# Reading a Nanobody Interface with a Nudix Hydrolase Domain

The target, a Nudix hydrolase domain-containing protein: MLKNSYMMEQEQKDRRDKYSMRNIKDHSLTLTLQQRLRFAQHIEPAQAAVLIAITDENDPKVVLTRRSLYLNNHAGEVSFPGGKRDPEDTSNIAVALREAWEETALNPFDVKLLGDLPMEKAKSGISVKPVVGLIPPHVELIAQPSEIDRIFYAPLRHLMDAKPIPYEVRMAHQSIYFPSMRVENEIVWGLTARILISLFHYGLDYRKEWPFVLNSPSFHAHTQKIK

The starting nanobody: QVQLQESGGGLVQAGDSLRLSCAASGRTDSILAVGWFRQAPGKEREFVAGIIFEIRFTHYADFVKGRFTISRDNVKNTVYLQMNSLKPEDTAVYYCAAAVTYDFRAPPEAFNYWGQGTQVTVSS

In silico complex, binder last:
Amino acid sequence: MLKNSYMMEQEQKDRRDKYSMRNIKDHSLTLTLQQRLRFAQHIEPAQAAVLIAITDENDPKVVLTRRSLYLNNHAGEVSFPGGKRDPEDTSNIAVALREAWEETALNPFDVKLLGDLPMEKAKSGISVKPVVGLIPPHVELIAQPSEIDRIFYAPLRHLMDAKPIPYEVRMAHQSIYFPSMRVENEIVWGLTARILISLFHYGLDYRKEWPFVLNSPSFHAHTQKIK
Amino acid sequence: QVQLQESGGGLVQAGDSLRLSCAASGRTDSILAVGWFRQAPGKEREFVAGIIFEIRFTHYADFVKGRFTISRDNVKNTVYLQMNSLKPEDTAVYYCAAAVTYDFRAPPEAFNYWGQGTQVTVSS
């Protein structure tokens, strides 16, 4: 990882130029996120944490990953960088930053943390704490191939505007249709989608309608099988 | 309020070692990260090494990798920079800085408190 040389090349002069550039300071979404997000005062330790890494630019993008096909469960699913708490992790922030570094090579010294979102539960019952941070738009991320097949950047405005489309999950005796959104040739649904909705609500004061399930047969246009 | 005091600088010859210390006092429990920076005459202040306490993550500038080691003594509220195999181009005033916010990005403005600096001079 060569983030060291980025910091060296970004010495005081470069830093002043970056902060004084008008197009960077005109980023209304990233400014709103910075103004609204904070860390809760009494944060319970979660069993897992994710990092919602957002590029600091006029058209901000959310970093998402597709899980490696060689993992146990959830192979090929889209998620934020993140994972389970290790014994040495002292906080939810530590989990989020460590896992993002391990999975994507995102250097913690490139991150400005803005705050966290309310605790969520994964379908396994594991508690998950989302942590939000800004990153440079030009930072190079490298997928750890044993964990991640793909890193991609989802435009935040697209995610905010996307209408739910049905994603079929076949259960033992029936199909359940979850709301999903298509972005960058990937499908975002489940916990990852719910965390995005939470980000919009708490970070942007934007209340997106996102039902827990879709019950209408007219949404069968996009059917996928559980693999 | 946090106060930082560097020590351990001095005049040495090329190839020598020095250990710089950054002792923190005041509201030390508010410190989230410490960085070492240096400034040679006529040059911009540059990052040398940093440590984020919460995740025990260390990072080094490319030019010092392998020669310098940053470490922390949590009991003494002191961060060290062990500098080995010193070269004349390492001559600079060395500053420690502390971040008390979660903005860990590289600009010096992200670090809230600074020491007064300690001179390191490496002769041929």
């Amino acid at each position: 990882m060569l983030k060291n040389s980025y910091m060296m090349e970004q010495e005081q002069k470069d830093r002043r130029d970056k902060y004084s550039m008008r197009n960077i300071k005109d980023h209304s979404l990233t400014l709103t996120l910075q103004q609204r997000l904070r860390f809760a005062q009494h944060i319970e330790p979660a069993q897992a944490a994710v990092l919602i890494a957002i590029t600091d630019e006029n058209d901000p993008k959310v970093v998402l990953t597709r899980r490696s096909l060689y993992l146990n469960n959830h192979a090929g699913e889209v998620s934020f960088p993140g994972g389970k708490r290790d014994p040495e992790d002292t906080s939810n922030i530590a989990v989020a930053l460590r896992e993002a570094w391990e999975e994507t090579a995102l250097n913690p010294f490139d991150v400005k943390l803005l705050g966290d979102l309310p605790m969520e539960k994964a379908k396994s019952g594991i508690s998950v704490k989302p942590v939000v941070g800004l990153i440079p738009p030009h930072v190079e991320l490298i997928a750890q191939p044993s964990e991640i097949d793909r890193i991609f950047y989802a435009p935040l405005r697209h995610l905010m505007d996307a209408k739910p489309i049905p994603y079929e999950v076949r259960m033992a005796h029936q199909s359940i249709y979850f709301p999903s959104m298509r972005v960058e040739n990937e499908i975002v649904w489940g916990l990852t989608a719910r965390i995005l909705i939470s980000l919009f609500h708490y970070g942007l004061d934007y209340r997106k309608e996102w039902p827990f399930v879709l019950n209408s047969p007219s949404f069968h246009a996009h059917t996928q099988k559980i693999k | 309020q946090v106060q930082l005091q560097e020590s351990g600088g001095g005049l040495v010859q090329a190839g020598d070692s020095l250990r710089l210390s950054c002792a923190a006092s005041g509201r030390t429990d508010s410190i989230l990260a410490v960085g070492w920076f240096r400034q040679a005459p006529g040059k911009e202040r540059e990052f040398v090494a940093g440590i984020i306490f919460e995740i025990r993550f260390t990072h080094y500038a490319d030019f010092v990798k392998g020669r310098f080691t940053i470490s922390r003594d949590n009991v003494k509220n002191t961060v060290y920079l062990q500098m080995n195999s010193l070269k004349p181009e390492d001559t600079a005033v060395y500053y420690c800085a502390a971040a008390v916010t979660y903005d860990f990005r590289a600009p010096p403005e992200a670090f809230n408190y600074w020491g007064q600096g300690t001179q390191v001079t490496v002769s041929s």

Numbering is sequential along each chain, not by an antibody scheme. The binder's CDR2 loop covers a largely hydrophobic target patch of Ala94, Leu97, Trp101, Pro108 and Phe109. CDR3 forms backbone hydrogen bonds with target Val111 and Leu113.

All structures and binding effects here are computed, not measured. Each variant is made from, and compared with, the best design so far. Edited residues are the binder's, and their contacts are the target's.

## CDR2 and the charged side of CDR3

Variant 1 changes isoleucine 52 to threonine and histidine 59 to tyrosine. Ile52 rests on Pro108 and Phe109; His59 touches Phe109 and hydrogen-bonds to Asn107. True or false: binding changes very little?

Prediction: False; binding deteriorates sharply. No reliable pose emerges, perhaps because the fit around target Phe109 is disturbed.

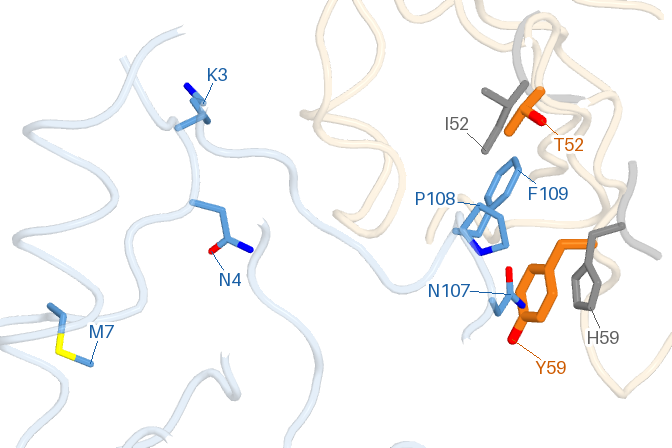
Histidine 59 to tyrosine and isoleucine 52 to threonine (old gray, new orange) near target Asn107, Pro108 and Phe109 (blue). Dashes in these pictures mark polar contacts in a single prediction; the description keeps to bonds found in a majority of the models.

Variant 2 changes aspartate 103 to glutamine and arginine 105 to aspartate. Both original residues touch Lys112; Arg105 also contacts Asp110 and Val111 and salt-bridges to Asp56. Does this raise, lower or preserve binding?

Prediction: Lowers it greatly. The pose shifts, leaving Gln103 grazing Leu113 and Asp105 grazing Lys112. Target Asp56 and Asp110 may repel the new acid.

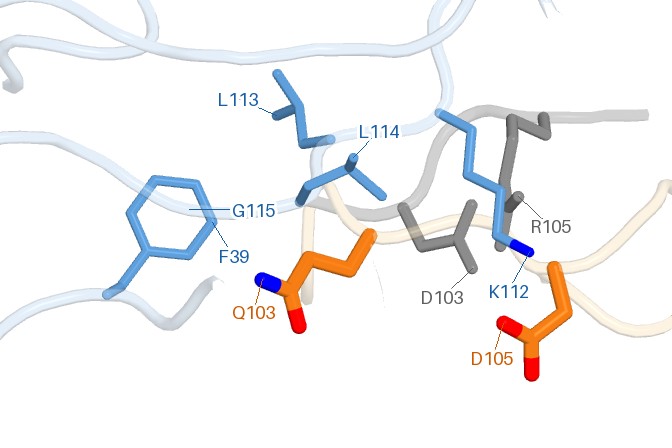
Arginine 105 to aspartate and aspartate 103 to glutamine near target Lys112 and Leu113, with the old binder overlaid on the new pose.

Variant 3 changes isoleucine 51 to phenylalanine and arginine 56 to serine. Ile51 brushes Phe109; Arg56 lies against Glu88 and hydrogen-bonds to its backbone. What happens to affinity?

Prediction: Affinity increases, and both edits carry forward. In a shifted pose, Phe51 still only brushes Phe109 and Ser56 has no lasting partner, so the contacts do not explain the gain.

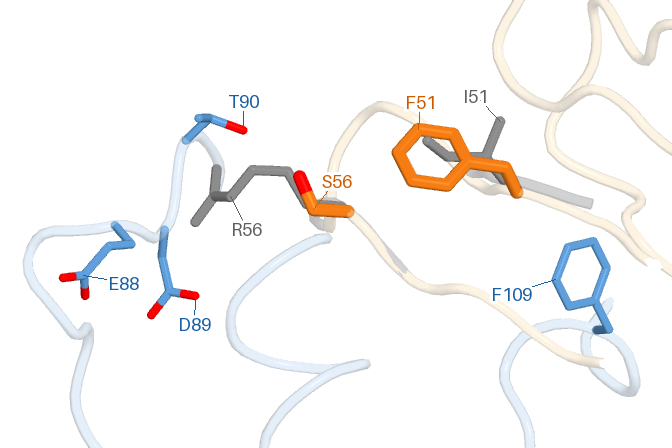
Arginine 56 to serine and isoleucine 51 to phenylalanine, with target Glu88 and Phe109.

Variant 4 changes phenylalanine 51 to tyrosine and arginine 105 to serine. Phe51 skims Phe109; Arg105 pairs with Asp56 and touches Asp110 and Lys112. True or false: binding hardly changes?

Prediction: False; binding deteriorates badly. Tyr51 remains peripheral, and Ser105 touches only Lys112. Binder Asp103 gains a salt bridge to Lys112, apparently too little to replace arginine's reach.

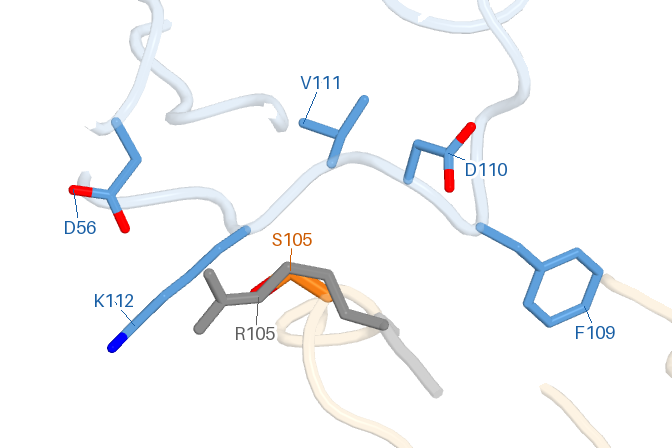
Arginine 105 to serine near target Asp56, Asp110 and Lys112.

Variant 5 changes alanine 33 to isoleucine, in CDR1 at the edge of target Phe109, and arginine 105 to glycine, removing the partner of target Asp56. Is binding raised, lowered or preserved?

Prediction: Lowered greatly. Ile33 presses on Phe109 and Gly105 hydrogen-bonds to its backbone, but the pose shifts and binder Tyr102 loses its Phe39 contact and Leu113 hydrogen bond. Glycine may loosen CDR3.

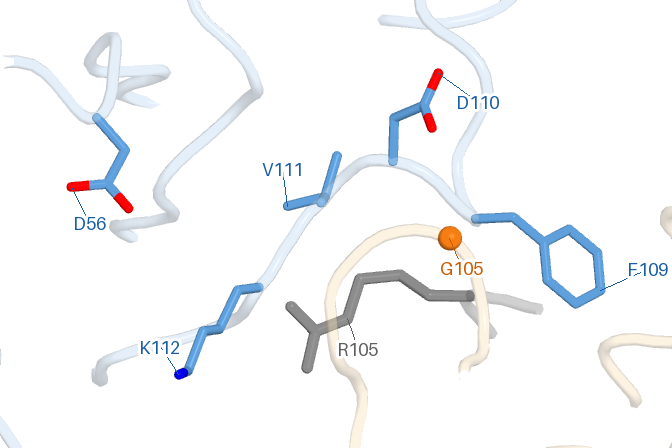
Arginine 105 to glycine near target Asp56, Phe109 and Lys112.

## The Ile93–Leu97 helix and its surroundings

Variant 6 changes isoleucine 52 to threonine and tyrosine 102 to phenylalanine. Ile52 covers Pro108 and Phe109; Tyr102 nestles against Phe39, Ile93 and Leu113. How does affinity respond?

Prediction: Affinity decreases steeply, with no dependable pose. Thr52 also appears in variant 1, casting suspicion on a small polar residue there, though neither variant isolates it.

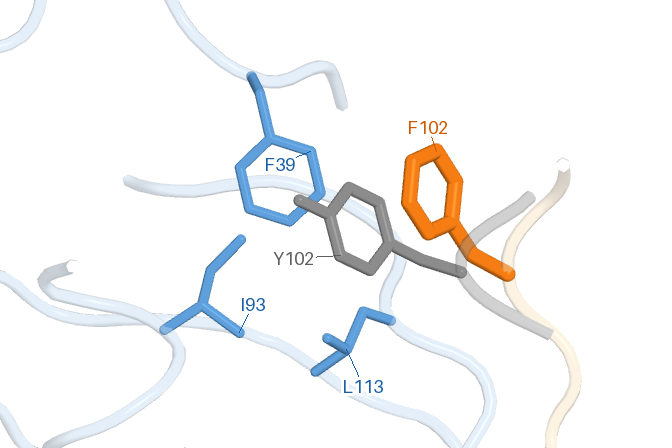
Tyrosine 102 to phenylalanine, overlaid on the earlier pose, near target Phe39, Ile93 and Leu113.

Variant 7 changes phenylalanine 51 to glycine, glutamate 54 to histidine and isoleucine 55 to valine. Phe51 grazes Phe109, Glu54 hydrogen-bonds to Thr90 and Ser91, and Ile55 spans Ala94, Leu97 and Pro108. True or false: binding stays much the same?

Prediction: False; binding deteriorates severely. Gly51 still grazes Phe109, His54 only skims Thr90 and Ala94, and Val55 keeps just Ala94. Lost hydrogen bonds and thinner packing may both contribute.

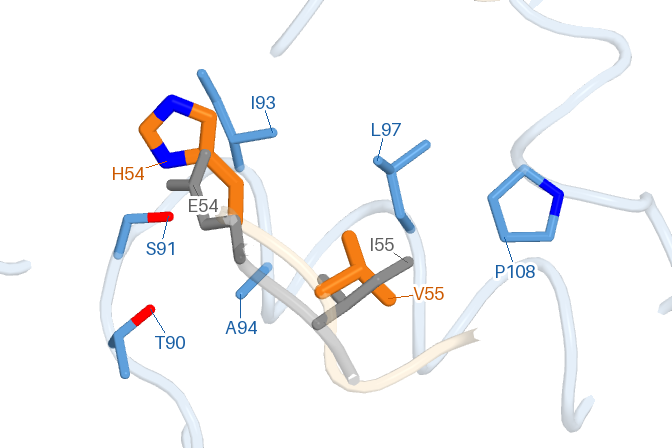
Glutamate 54 to histidine and isoleucine 55 to valine near target Thr90, Ser91, Ala94 and Leu97.

Variant 8 changes phenylalanine 57 to leucine, histidine 59 to lysine and arginine 105 to asparagine. Phe57 covers Trp101 and Asn107 through Phe109, His59 hydrogen-bonds to Asn107, and Arg105 pairs with Asp56. Does this raise, lower or preserve binding?

Prediction: Lowers it greatly. The binder cannot be placed reliably, and the three effects cannot be separated.

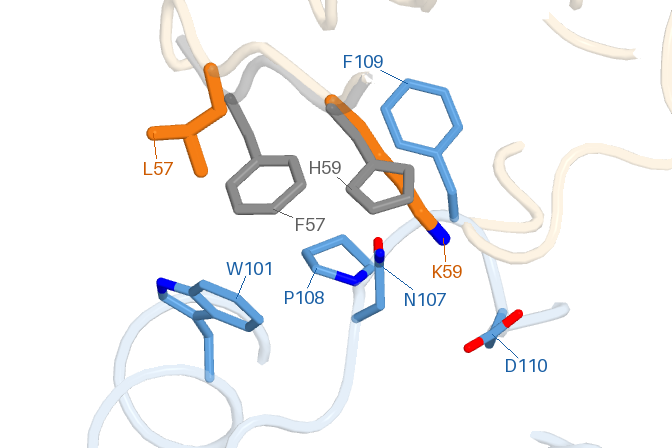
Phenylalanine 57 to leucine and histidine 59 to lysine, overlaid on the earlier pose, near target Trp101, Asn107 and Phe109.

Variant 9 changes phenylalanine 51 to serine, isoleucine 52 to arginine and arginine 105 to tyrosine. Phe51 brushes Phe109, Ile52 sits on Pro108 and Phe109, and Arg105 reaches Asp56. What is the effect on affinity?

Prediction: Affinity decreases sharply, and the pose is uncertain. Burying a charge at position 52 is one plausible cost.

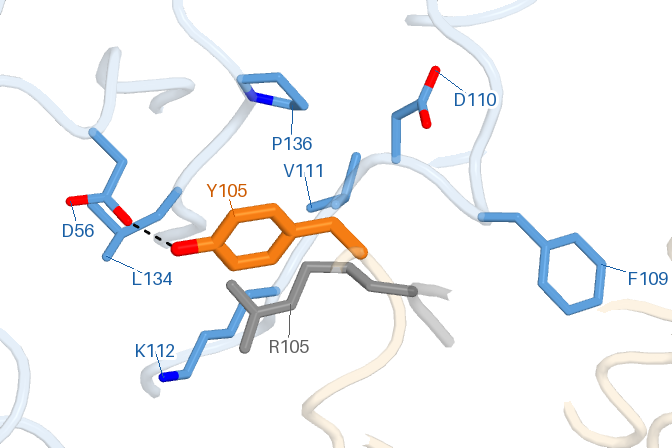
Arginine 105 to tyrosine near target Asp56, Asp110 and Lys112.

Variant 10 changes phenylalanine 51 to isoleucine, glutamate 54 to isoleucine and proline 107 to isoleucine. Phe51 skims Phe109, Glu54 hydrogen-bonds to Thr90 and Ser91, and Pro107 has no stable contact. True or false: binding changes very little?

Prediction: False; binding improves, and all three edits carry forward. Ile54 lies against Ile93 and Ala94, while Ile51 stays peripheral and Ile107 finds no steady partner. Binder Phe47 gains Phe109, Phe104 trades Phe109 for Leu97 and Leu113, and Arg105 loses Asp56 and Asp110. Better hydrophobic coverage of the helix may explain the gain, although no edit is isolated.

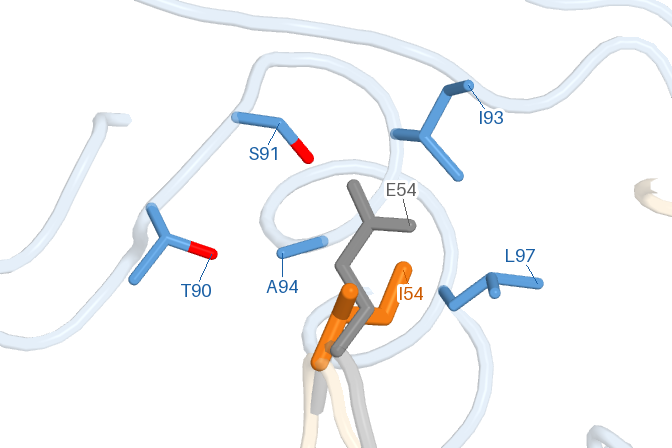
Glutamate 54 to isoleucine near target Thr90, Ser91, Ile93 and Ala94.

## The hydrophobic surface from Leu97 to Leu113

Variant 11 changes isoleucine 51 to threonine and phenylalanine 57 to serine. Ile51 grazes Phe109; Phe57 covers Trp101 and Asn107 through Phe109. Is binding raised, lowered or preserved?

Prediction: Roughly preserved, and the edits are not kept. Thr51 grazes Phe109, Ser57 merely brushes Pro108 and Phe109, and binder Phe47 loses Phe109. Despite its broad contact, the Phe57 ring seems dispensable here.

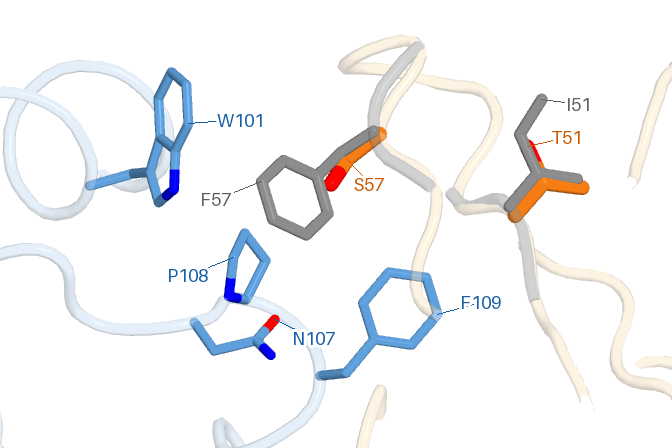
Phenylalanine 57 to serine and isoleucine 51 to threonine, with target Trp101, Pro108 and Phe109.

Variant 12 changes isoleucine 54 to arginine, histidine 59 to valine and tyrosine 102 to glutamate. Ile54 touches Ile93 and Ala94, His59 meets Asn107 and Phe109, and Tyr102 contacts Phe39, Ile93 and Leu113. What happens to affinity?

Prediction: Affinity decreases greatly, with no credible pose. The nonpolar surface around target Ile93 probably accommodates the new charges poorly.

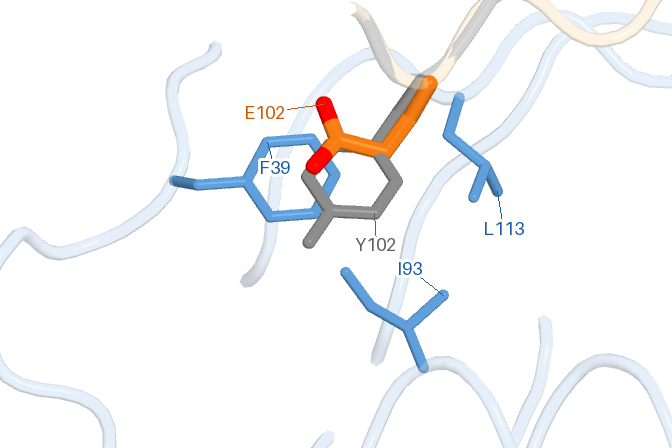
Tyrosine 102 to glutamate, overlaid on the earlier pose, near target Phe39, Ile93 and Leu113.

Variant 13 changes isoleucine 55 to valine and alanine 106 to phenylalanine. Ile55 spans Ala94, Leu97 and Pro108; Ala106 touches Phe109 and shares a backbone hydrogen bond with it. True or false: binding hardly changes?

Prediction: False; binding deteriorates sharply. Val55 keeps Ala94 and Leu97 but again misses Pro108, and Phe106 touches Phe109 without the hydrogen bond. Either loss could matter.

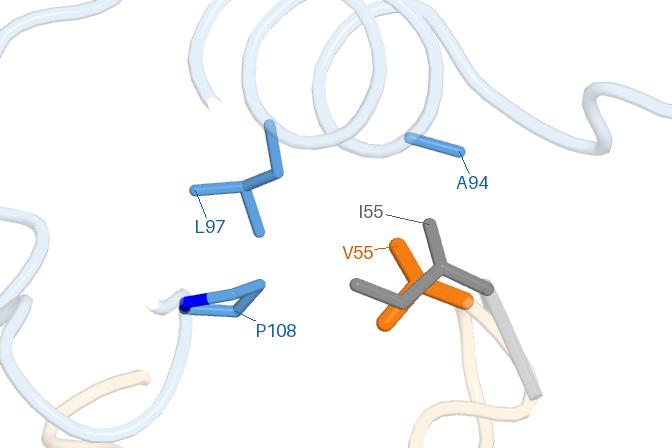
Isoleucine 55 to valine near target Ala94, Leu97 and Pro108.

Variant 14 changes phenylalanine 57 to tyrosine and phenylalanine 104 to valine. Phe57 covers the Trp101 patch; Phe104 contacts Leu97 and Leu113 and hydrogen-bonds to Val111 through its backbone. Does this raise, lower or preserve binding?

Prediction: Lowers it greatly, leaving the pose unresolved. Since position 57 tolerates serine, shrinking Phe104 is the likelier cause.

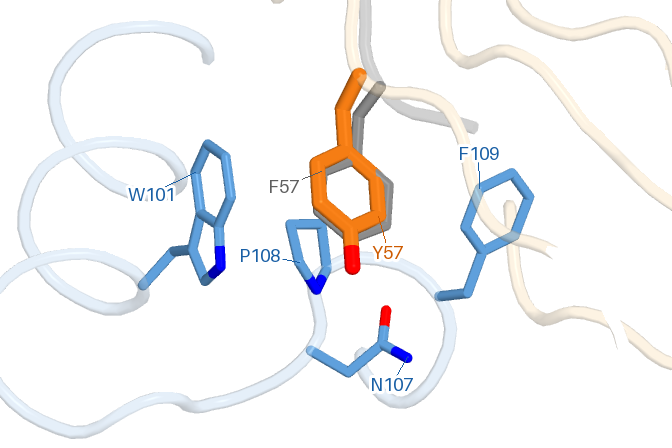
Phenylalanine 57 to tyrosine near target Trp101, Asn107 and Phe109.

Variant 15 changes isoleucine 51 to phenylalanine, tyrosine 102 to leucine and arginine 105 to aspartate. Ile51 brushes Phe109, Tyr102 meets Phe39, Ile93 and Leu113, and Arg105 lies along Lys112. How does affinity respond?

Prediction: Affinity decreases steeply, with no trustworthy pose. Phe51 is tolerated in variant 3, which points toward the CDR3 edits.

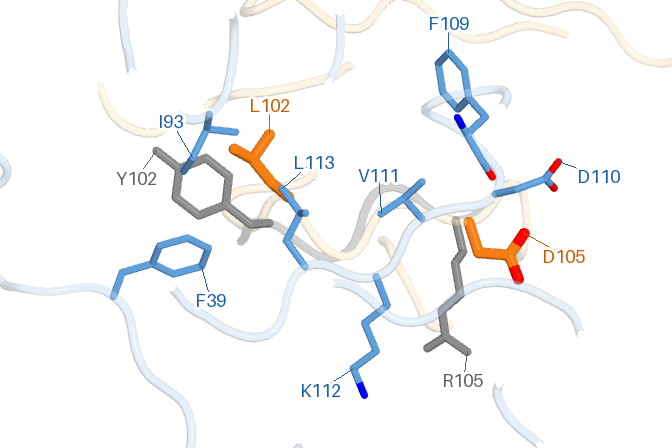
Tyrosine 102 to leucine and arginine 105 to aspartate, overlaid on the earlier pose, near target Phe39, Lys112 and Leu113.

Variant 16 changes isoleucine 52 to phenylalanine, isoleucine 55 to tryptophan and phenylalanine 104 to isoleucine. Both original isoleucines touch Pro108; Phe104 rests on Leu97 and Leu113. True or false: binding stays much the same?

Prediction: False; binding deteriorates severely. Phe52 adds Leu97 and Trp55 reaches Arg98 and Trp101, but Ile104 touches only Pro108 and loses the Val111 hydrogen bond. The larger CDR2 rings may crowd out CDR3.

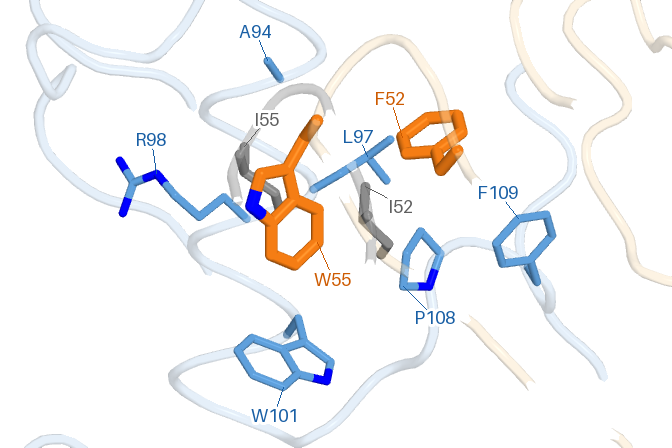
Isoleucine 55 to tryptophan and isoleucine 52 to phenylalanine near target Leu97, Arg98, Trp101 and Pro108.

Variant 17 changes glycine 50 to isoleucine, phenylalanine 57 to glutamine and phenylalanine 104 to tyrosine. Gly50 skims Phe109, Phe57 covers the Trp101 patch, and Phe104 meets Leu97 and Leu113. Is binding raised, lowered or preserved?

Prediction: Lowered greatly, with no convincing placement. Added bulk at position 50 or a buried hydroxyl at 104 could be responsible.

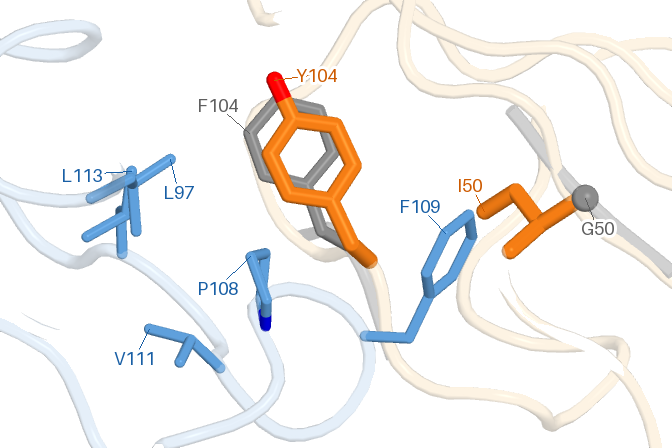
Phenylalanine 104 to tyrosine and glycine 50 to isoleucine, overlaid on the earlier pose, near target Leu97, Phe109 and Leu113.

## The whole interface

The best design overall is variant 10, predicted to bind far better than the start. Its net edits are glutamate 54 to isoleucine, arginine 56 to serine and proline 107 to isoleucine.

Its sequence: QVQLQESGGGLVQAGDSLRLSCAASGRTDSILAVGWFRQAPGKEREFVAGIIFIISFTHYADFVKGRFTISRDNVKNTVYLQMNSLKPEDTAVYYCAAAVTYDFRAIPEAFNYWGQGTQVTVSS

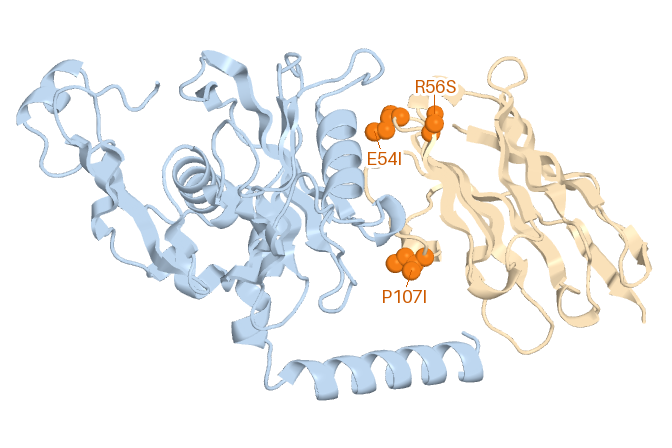
The final complex, with the target pale blue, the binder pale orange and side chains that differ from the start as orange spheres.

The predictions favor medium-sized hydrophobic side chains in CDR2: binder Ile52, Ile54 and Ile55 together cover target Ile93, Ala94, Leu97, Pro108 and Phe109, while His59 hydrogen-bonds to Asn107. In CDR3 they favor aromatic Tyr102 and Phe104 and small Ala106, whose backbones bond to target Leu113, Val111 and Phe109, respectively. Every variant replacing binder Arg105 fares much worse, although its salt bridge appears dispensable. Binder positions 51 and 57 seem more permissive.

Because the edits come in groups, these preferences are inferences. The predictions argue against polar or charged residues at binder position 52, shorter or bulkier ones at 55, acids at 102 or 105, and extra contacts gained at the expense of CDR3's backbone hydrogen bonds.